A phenylalanine on a helix of the bacterial Enterocin A immunity protein marks the site for this antibody Fv, offering an aromatic ring among largely polar and charged neighbours.

Target sequence: MKWFAGGSERSVKALELIQNLQNSIEGKSEQKEISQLFQRYQSELESNASSVPFILSRMNVELFEVLTKHKINLSSEQLELLKELQKLSQIRYGY

Starting Fv: VH: EVQLQESGPSLVKPSQTLSLTCSVTGDSITLNLYSWIRKFPGNKLEYMGYILSSGETFYHPSLKSRISITRDTSKNQHYLQLSSVTTEDTATYYCANTLLGYWGEGTLVTVSA VL: DIVLTQSPATLSVTPGDSVSLSCRASQSVGSYLHWYQQKSHESPRLLIKYATTLASGIPSRFSGSGSGTDFTLSINSVETEDFGMYFCQQSLHDLFTFGGGTKLEIK

Computed backbone of the complex, before any changes:
């Protein structure tokens, strides 16, 4: 899969992780809302509109709402991808 | 399910530092974005700033020299510090997640000699 | 930073009227525009998220439209509990901002 230019190294990694989450959502109607959410945030990451931690923090907020609303249990593969994605959003700055 | 509660002094003297605490239950503050907003007399809202799940902060440019938002993940709390206050900082202060529509009850802080 | 300009500043109406409130952004915010209501002595209440989506528990007389820079909140047949302040808020750019508000008051 090709990534659109104009992102940081963190943005490229985030797009890779989101794409793998998208690929894990095969035909499951209860996860359709999650797939649409990921597509929106992929577009934001590709557009360079804001920083990766800002985009991912907003995505995490919406994902929390969707998972809670529908009582969705993620697979172990999906949970591992999400853990990696959360690491990208939790980098500390400064000393 | 998610609840936010502000705490801190209701009266602060000019030139002092205003310090407020937001206590969060029902969610981990490391998973979501949390904000401080204030409402001035006259019903104007100001988005003061926020702290991301990453710990990174963003502040309103007019406040950048005086504001600090921090957190203590072990207590599930985040904090507002606003230094060198004047009477123009008199407002009701809210902690919130405005994307989910979660707000504390707000706390009125008066800056007066 | 993104300036959100709300108009009119005040709307005086009679219950039963239908009204529209405007929010204009200084640059595109896409669909990342939200509407809040705040009544006296209450915390803000989320009405519309992402320009057009009705928030949970909000009556269907509220609706939102627009994208990019021009947004509208509509209230079909205003009820007495609808009087108060209305704010727009954007969430696309690094610092979220609120509009200046519209006061909806009884004529």
């Amino acid at each position: 899969m090709k990534w659109f230019a104009g992102g940081s190294e963190r943005s490229v990694k985030a797009l890779e992780l989101i794409q793998n989450l998208q690929n894990s959502i095969e035909g499951k109607s209860e996860q359709k809302e999650i797939s649409q959410l990921f597509q929106r945030y992929q577009s934001e990451l590709e557009s360079n509109a804001s920083s990766v931690p800002f985009i991912l923090s907003r995505m995490n907020v919406e994902l929390f709402e969707v998972l809670t609303k529908h009582k969705i249990n993620l697979s172990s593969e999906q949970l591992e991808l999400l853990k990696e994605l959360q690491k990208l959003s939790q980098i500390r700055y400064g000393y | 399910e998610v609840q936010l509660q502000e705490s801190g002094p209701s009266l602060v003297k000019p030139s002092q530092t205003l310090s407020l605490t937001c206590s969060v239950t029902g969610d981990s503050i490391t998973l979501n974005l949390y904000s401080w907003i204030r409402k001035f007399p006259g019903n104007k809202l100001e988005y003061m700033g926020y702290i991301l799940s990453s710990g990174e902060t963003f502040y309103h440019p007019s406040l950048k020299s005086r504001i600090s938002i921090t957190r203590d993940t072990s207590k599930n709390q985040h904090y507002l510090q606003l230094s060198s206050v004047t009477t123009e900082d008199t407002a009701t202060y809210y902690c919130a997640n405005t994307l989910l529509g979660y707000w504390g009850e707000g706390t009125l802080v008066t800056v007066s000699a | 930073d993104i300036v959100l300009t709300q108009s009119p500043a005040t709307l005086s109406v009679t219950p039963g009227d239908s009204v529209s409130l405007s929010c204009r952004a200084s640059q595109s915010v896409g669909s990342y525009l939200h509407w809040y209501q705040q009544k006296s002595h209450e915390s803000p209440r989320l009405l519309i998220k992402y320009a057009t989506t009705l928030a949970s528990g909000i009556p269907s007389r509220f609706s939102g439209s627009g994208s990019g820079t021009d947004f509208t909140l509509s209230i079909n047949s205003v009820e007495t509990e609808d009087f108060g302040m209305y704010f727009c808020q954007q969430s696309l750019h690094d610092l979220f901002t609120f509009g200046g508000g519209t006061k909806l008051e009884i004529k």

All structures here are computed, and each outcome is an assessment of a modelled interface, not a measurement. Numbering runs sequentially along each chain. Antibody residues carry VH or VL, and unlabelled residues belong to the target.

At the start, VH Tyr50, VH Leu52 and VL Phe96 gather around Phe54. VH Leu99 and VH Leu100 lie against Val61, while VL Lys49 forms a salt bridge with Glu65.

Candidate 1 changes VH asparagine 32 to methionine, VH leucine 33 to serine and VH serine 54 to glutamine, and is a poorer predicted binder than the start. Originally VH Asn32 rests on Val61 and VH Ser54 on Gln90. The mutant cannot be placed reliably, so the cause stays open.

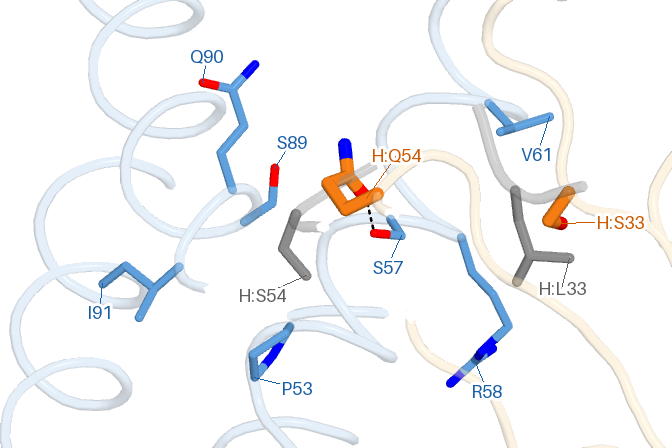
VH serine 54 to glutamine and VH leucine 33 to serine, old side chains gray and new orange, with target Val61 and Gln90 in blue. Throughout, dashed lines are the polar contacts of just the one model drawn; the text counts only contacts that most of the models share.

Candidate 2, VH leucine 33 to tyrosine with VH leucine 99 to tyrosine, is predicted to diminish binding. VH Leu99 normally fits against Arg58 and Val61. Larger rings may crowd that surface, but there is no dependable pose to check.

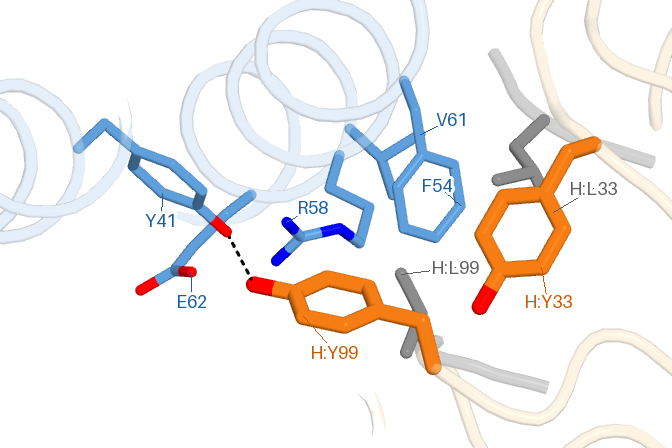
VH leucine 99 to tyrosine and VH leucine 33 to tyrosine, with Phe54, Arg58 and Val61.

Candidate 3 takes VH aspartate 27 to methionine, VH leucine 31 to alanine and VH asparagine 32 to valine; predicted affinity hardly moves. The methionine settles against Phe64 and the valine keeps the Val61 contact, but the added hydrophobic contact brings no net gain. The start remains the best design so far.

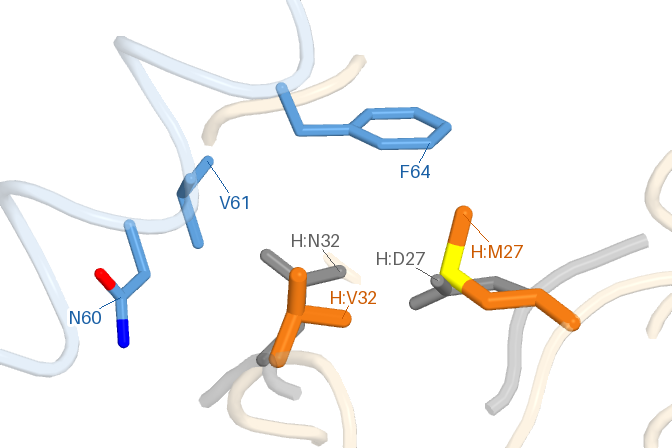
VH asparagine 32 to valine and VH aspartate 27 to methionine, with Asn60, Val61 and Phe64.

Candidate 4 combines VH leucine 100 to arginine, VL leucine 92 to tyrosine and VL aspartate 94 to glutamate. Predicted affinity rises, and all three are kept. Where VL Asp94 only grazes the target, glutamate lies against Ser50 and Phe54 and hydrogen-bonds to both the backbone and side chain of Ser51. Its extra methylene plausibly brings the carboxylate within reach of this loop, though the mutation is not isolated. VH Arg100 retains Val61 but gives up Phe64 and Glu65, and VL Tyr92 makes only glancing contact.

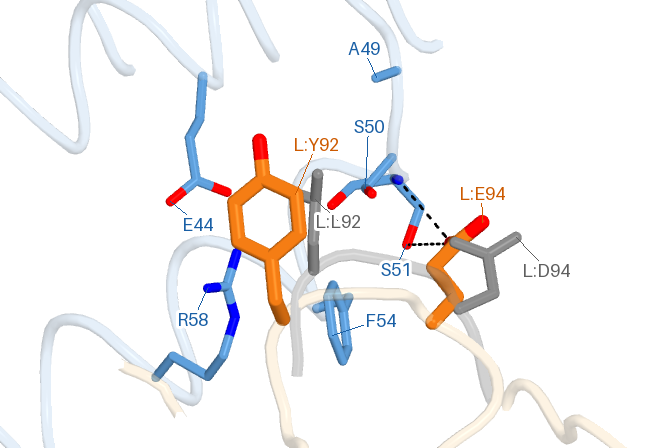
VL aspartate 94 to glutamate and VL leucine 92 to tyrosine, with Ser50, Ser51, Phe54 and Arg58.

In candidate 5, VH serine 53 to arginine and VH glycine 55 to arginine have a negative predicted effect. VH Arg53 preserves the serine's hydrogen bond to the Ser89 backbone and adds contact with Gln90, while VH Arg55 finds no lasting partner. Elsewhere, VH Leu99 leaves Arg58 and VL Tyr32 loses a hydrogen bond to Tyr41. Extra positive charge near Arg92 may be unwelcome.

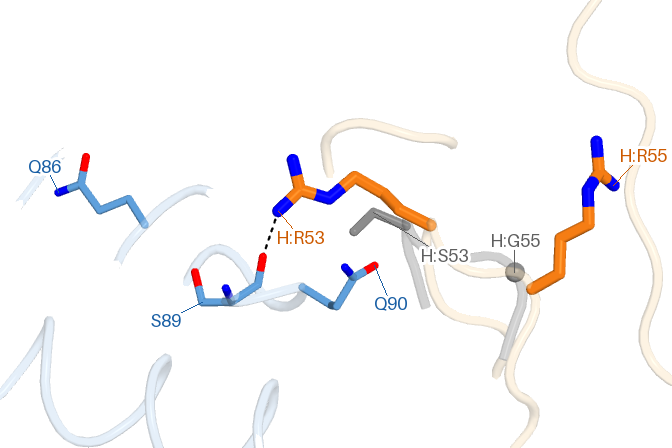
VH serine 53 to arginine and VH glycine 55 to arginine, with Ser89 and Gln90, the old binder overlaid on the new pose.

Candidate 6, with VH tyrosine 34 to tryptophan and VH phenylalanine 58 to histidine, is a better predicted binder and becomes the best design so far. Neither position holds a steady contact before or after. VH Glu56 gains a hydrogen bond to Ser51, suggesting an indirect adjustment of the loops, but the contacts offer little further explanation.

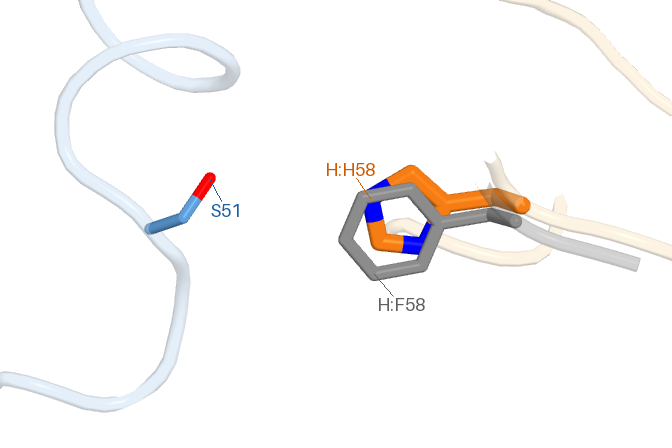
VH phenylalanine 58 to histidine, with Ser51.

Candidate 7 brings VH leucine 31 to serine, VL serine 91 to aspartate and VL phenylalanine 96 to methionine. The set is predicted to boost binding and is carried forward. VL Met96 replaces the ring against Phe54 with a flexible hydrophobic chain. VL Asp91 loses the serine's backbone hydrogen bond to Arg58, though its charge may suit that neighbourhood, and VH Ser31 just brushes Gln90. Meanwhile VH Leu33 reaches Phe54, and VH Glu56 trades Ser51 for a salt bridge with Arg10. No single mutation can claim the gain.

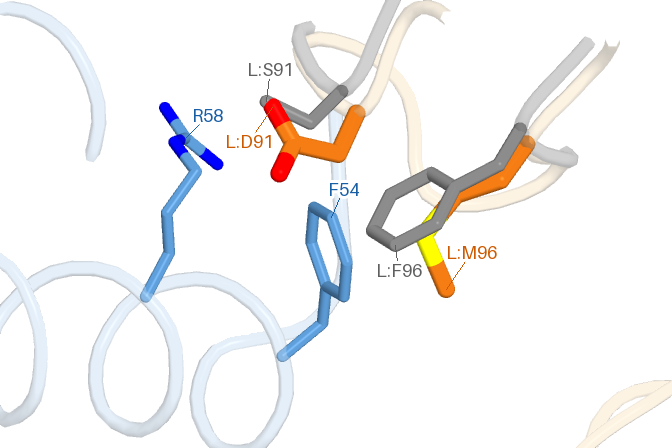
VL serine 91 to aspartate and VL phenylalanine 96 to methionine, with Phe54 and Arg58.

Candidate 8 changes VH histidine 58 to tyrosine, VL glutamate 94 to asparagine and VL methionine 96 to threonine, and predicted affinity falls. VL Asn94 bonds to Ser50 but lacks both of the glutamate's hydrogen bonds to Ser51, and VL Thr96 no longer holds Phe54. Both side chains appear too short to do the earlier jobs.

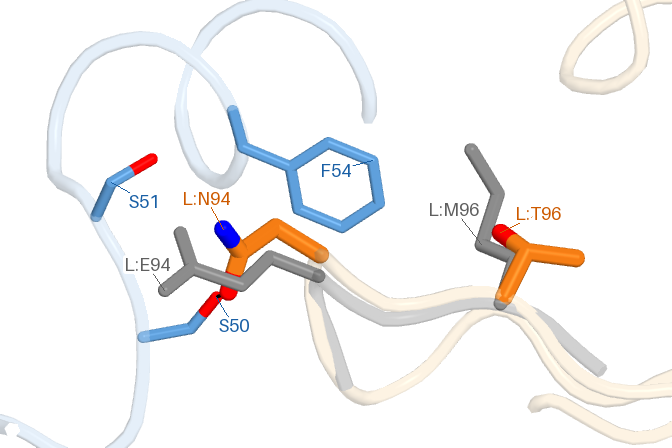
VL glutamate 94 to asparagine and VL methionine 96 to threonine, with Ser50, Ser51 and Phe54.

With VH tyrosine 50 to glycine, VH serine 53 to arginine and VL tyrosine 32 to proline, candidate 9 is a far poorer predicted binder. Glycine removes a ring from beside Phe54, and arginine here loses the bond to the Ser89 backbone. Proline still touches Arg58 but has no hydroxyl for Tyr41 and Glu62. A new salt bridge from VL Asp91 to Arg58 does not compensate.

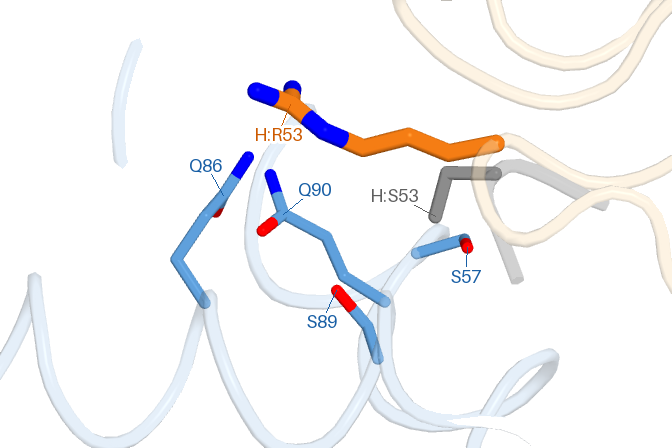
VH serine 53 to arginine, with Gln86, Ser89 and Gln90.

Candidate 10 pairs VL lysine 49 to tyrosine with VL tyrosine 50 to phenylalanine, and the predicted effect is strongly negative. Glu65 loses both its salbridge partner, the framework lysine, and its hydrogen bond from VL Tyr50. The new rings still lie against Glu65 and Glu62, which suggests that covering these carboxylates is a poor substitute for pairing them.

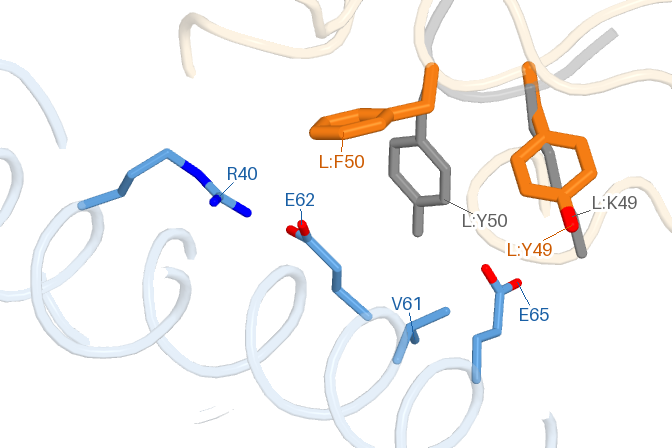
VL tyrosine 50 to phenylalanine and VL lysine 49 to tyrosine, with Glu62 and Glu65.

Candidate 11 takes VH asparagine 32 to arginine, VH leucine 99 to proline and VL tyrosine 32 to phenylalanine. Predicted affinity falls sharply, and no trustworthy pose emerges. Proline may distort the loop where VH Leu99 meets Ser57, Arg58 and Val61, while phenylalanine cannot reproduce the tyrosine's hydrogen bonds to Tyr41 and Glu62.

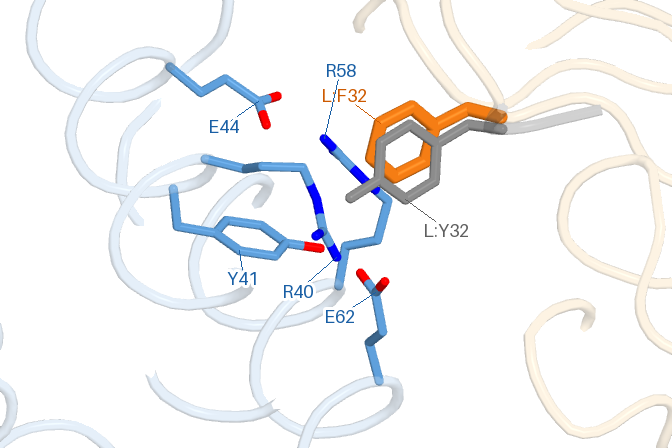
VL tyrosine 32 to phenylalanine, overlaid on the earlier pose, with Tyr41, Arg58 and Glu62.

In candidate 12, VH tyrosine 50 to threonine and VH arginine 100 to tyrosine are predicted to diminish binding greatly. Threonine still touches Phe54, and the new tyrosine reaches Glu65 as well as Val61, but the pose shifts. VH Leu33 leaves Phe54, and VH Thr30 and VH Ser54 lose contacts with Gln90. Shrinking one contact while reshaping another may unseat the Fv.

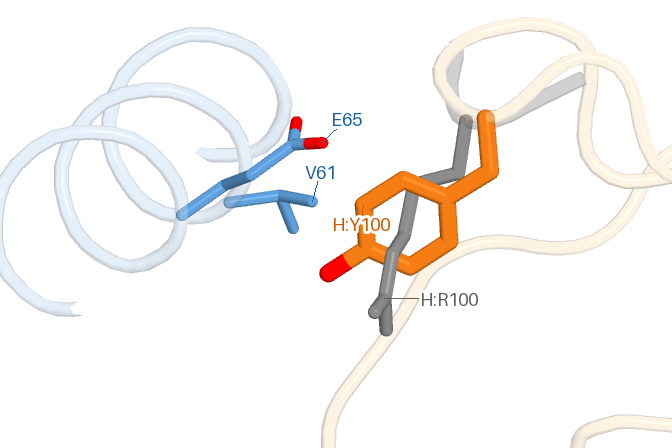
VH arginine 100 to tyrosine, with Val61 and Glu65, the old binder overlaid on the new pose.

Candidate 13, VH glutamate 56 to histidine with VL tyrosine 92 to phenylalanine, leaves predicted binding about level and is not kept. The Arg10 salt bridge disappears, so it seems dispensable. VL residue 92 bonds to Arg58 through its backbone, which works with either ring.

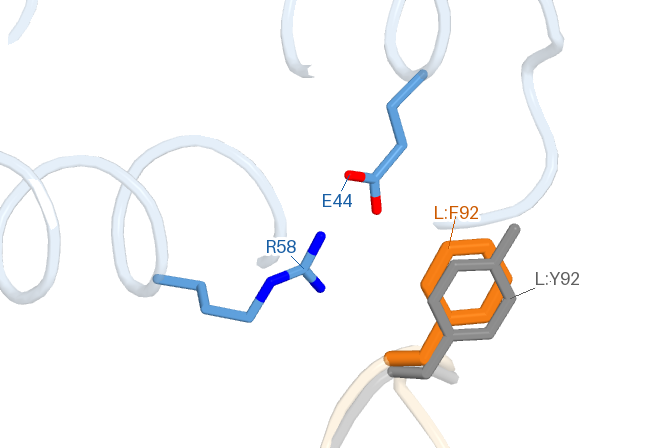
VL tyrosine 92 to phenylalanine, with Glu44 and Arg58.

Candidate 14 changes VH serine 54 to asparagine, VH glycine 55 to aspartate and VL tyrosine 50 to lysine, with a roughly neutral predicted effect. VH Asn54 keeps Gln90 but loses the backbone bond with Ser89. VL Lys50 replaces the tyrosine's hydrogen bond to Glu65 with a salt bridge, so a polar partner may matter more here than a ring. The best design so far stands.

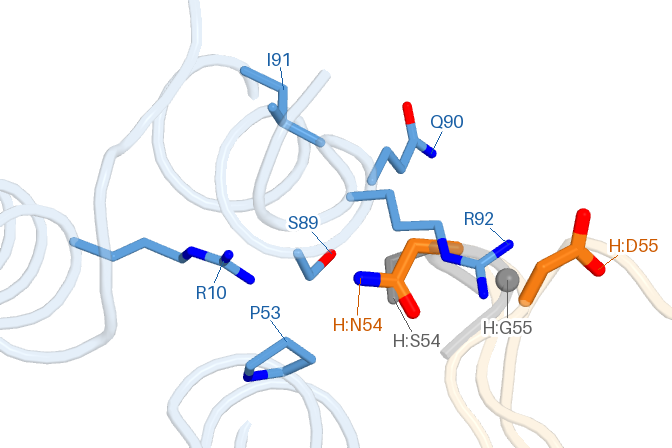
VH serine 54 to asparagine and VH glycine 55 to aspartate, with Ser89, Gln90 and Arg92.

Candidate 15 carries VH glutamate 56 to glycine and VH arginine 100 to lysine; predicted affinity is essentially unchanged, and neither is adopted. Lysine rests on Val61 as arginine does, probably through its similar aliphatic stem. Losing the Arg10 salt bridge again shows no clear cost.

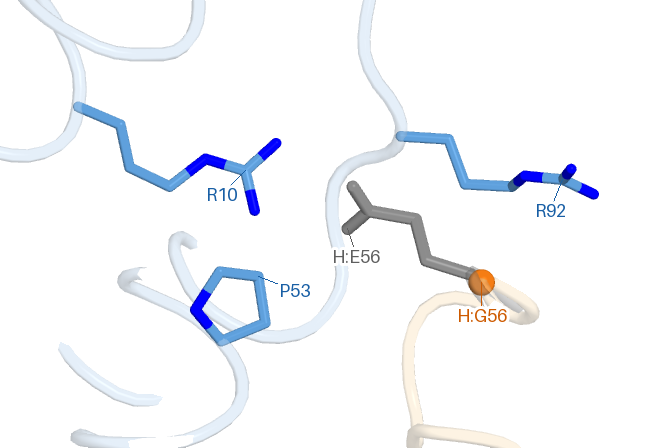
VH glutamate 56 to glycine, with Arg10, Pro53 and Arg92.

VH tyrosine 50 to phenylalanine, VH glutamate 56 to tyrosine and VL lysine 49 to tyrosine make candidate 16 a much poorer predicted binder. The original residues contact Phe54, Arg10 and Glu65 respectively, and the new arrangement is too uncertain to read. Removing the lysine is a plausible contributor, as in candidate 10, but the other mutations cannot be cleared.

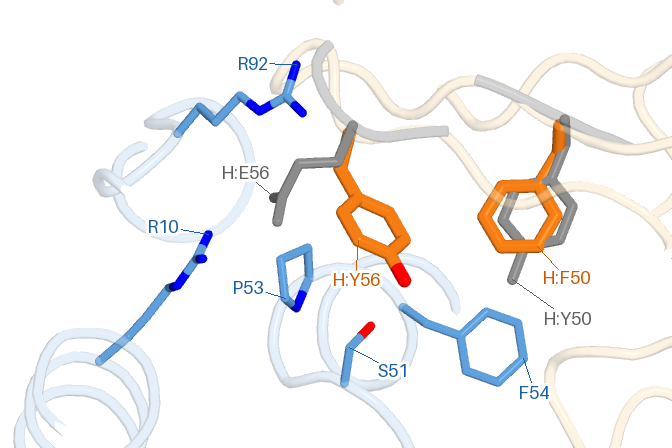
VH glutamate 56 to tyrosine and VH tyrosine 50 to phenylalanine, overlaid on the earlier pose, with Arg10, Phe54 and Arg92.

Candidate 17 takes VH leucine 52 to valine and VH serine 54 to asparagine, and is a comparable predicted binder that is not retained. The smaller valine still reaches Pro53. VH Asn54 leans on Ser89 but gives up the backbone bond there and the contacts with Gln90 and Arg92, suggesting some tolerance along this edge.

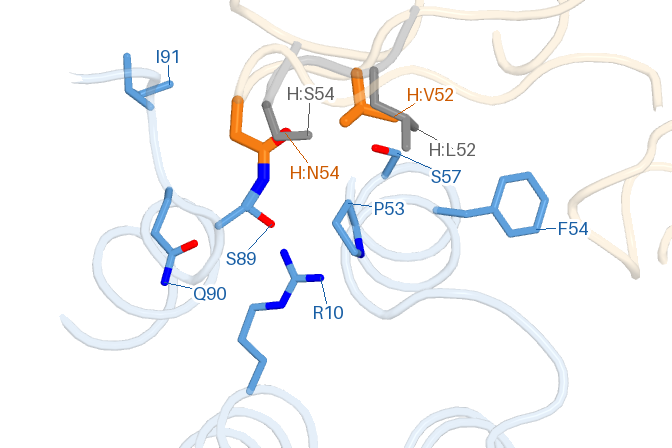
VH serine 54 to asparagine and VH leucine 52 to valine, with Pro53, Ser89 and Gln90.

The best design overall is candidate 7, which also carries the mutations of candidates 4 and 6. It is a far better predicted binder than the start, with moderate confidence in its modelled interface.

Final Fv: VH: EVQLQESGPSLVKPSQTLSLTCSVTGDSITSNLWSWIRKFPGNKLEYMGYILSSGETHYHPSLKSRISITRDTSKNQHYLQLSSVTTEDTATYYCANTLRGYWGEGTLVTVSA VL: DIVLTQSPATLSVTPGDSVSLSCRASQSVGSYLHWYQQKSHESPRLLIKYATTLASGIPSRFSGSGSGTDFTLSINSVETEDFGMYFCQQDYHELMTFGGGTKLEIK

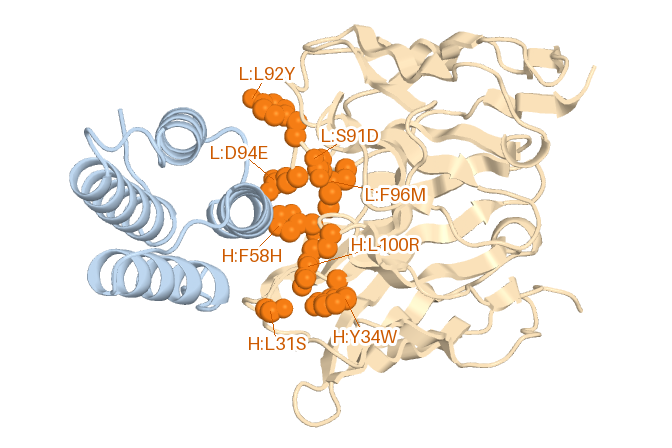
The whole final complex, target pale blue and binder pale orange, with side chains that differ from the start as orange spheres.

For this target, the predictions favor hydrophobic contacts in the middle and polar partners around them, although every mutation is judged in company with others. Phe54 suits an enclosure of VH Tyr50, VH Leu33 and VL Met96. Val61 suits VH Leu99 and a long side chain, arginine or lysine, at VH position 100.

Around this core, the favored partners are a glutamate at VL position 94 that reaches Ser51, a tyrosine at VL position 32 for Tyr41 and Glu62, and a small serine at VH position 53 for the Ser89 backbone. Glu65 is best served by VL Lys49 together with a hydrogen-bond donor, tyrosine or lysine, at VL position 50. The Arg10 salt bridge appears optional.

The predictions argue against stripping Glu65 of its polar partners, shortening VL residues 94 and 96 together, or placing arginine at VH position 53. Every combination that replaces VH Tyr50, VH Leu99 or VL Tyr32 lowers predicted affinity, so these are the residues to preserve.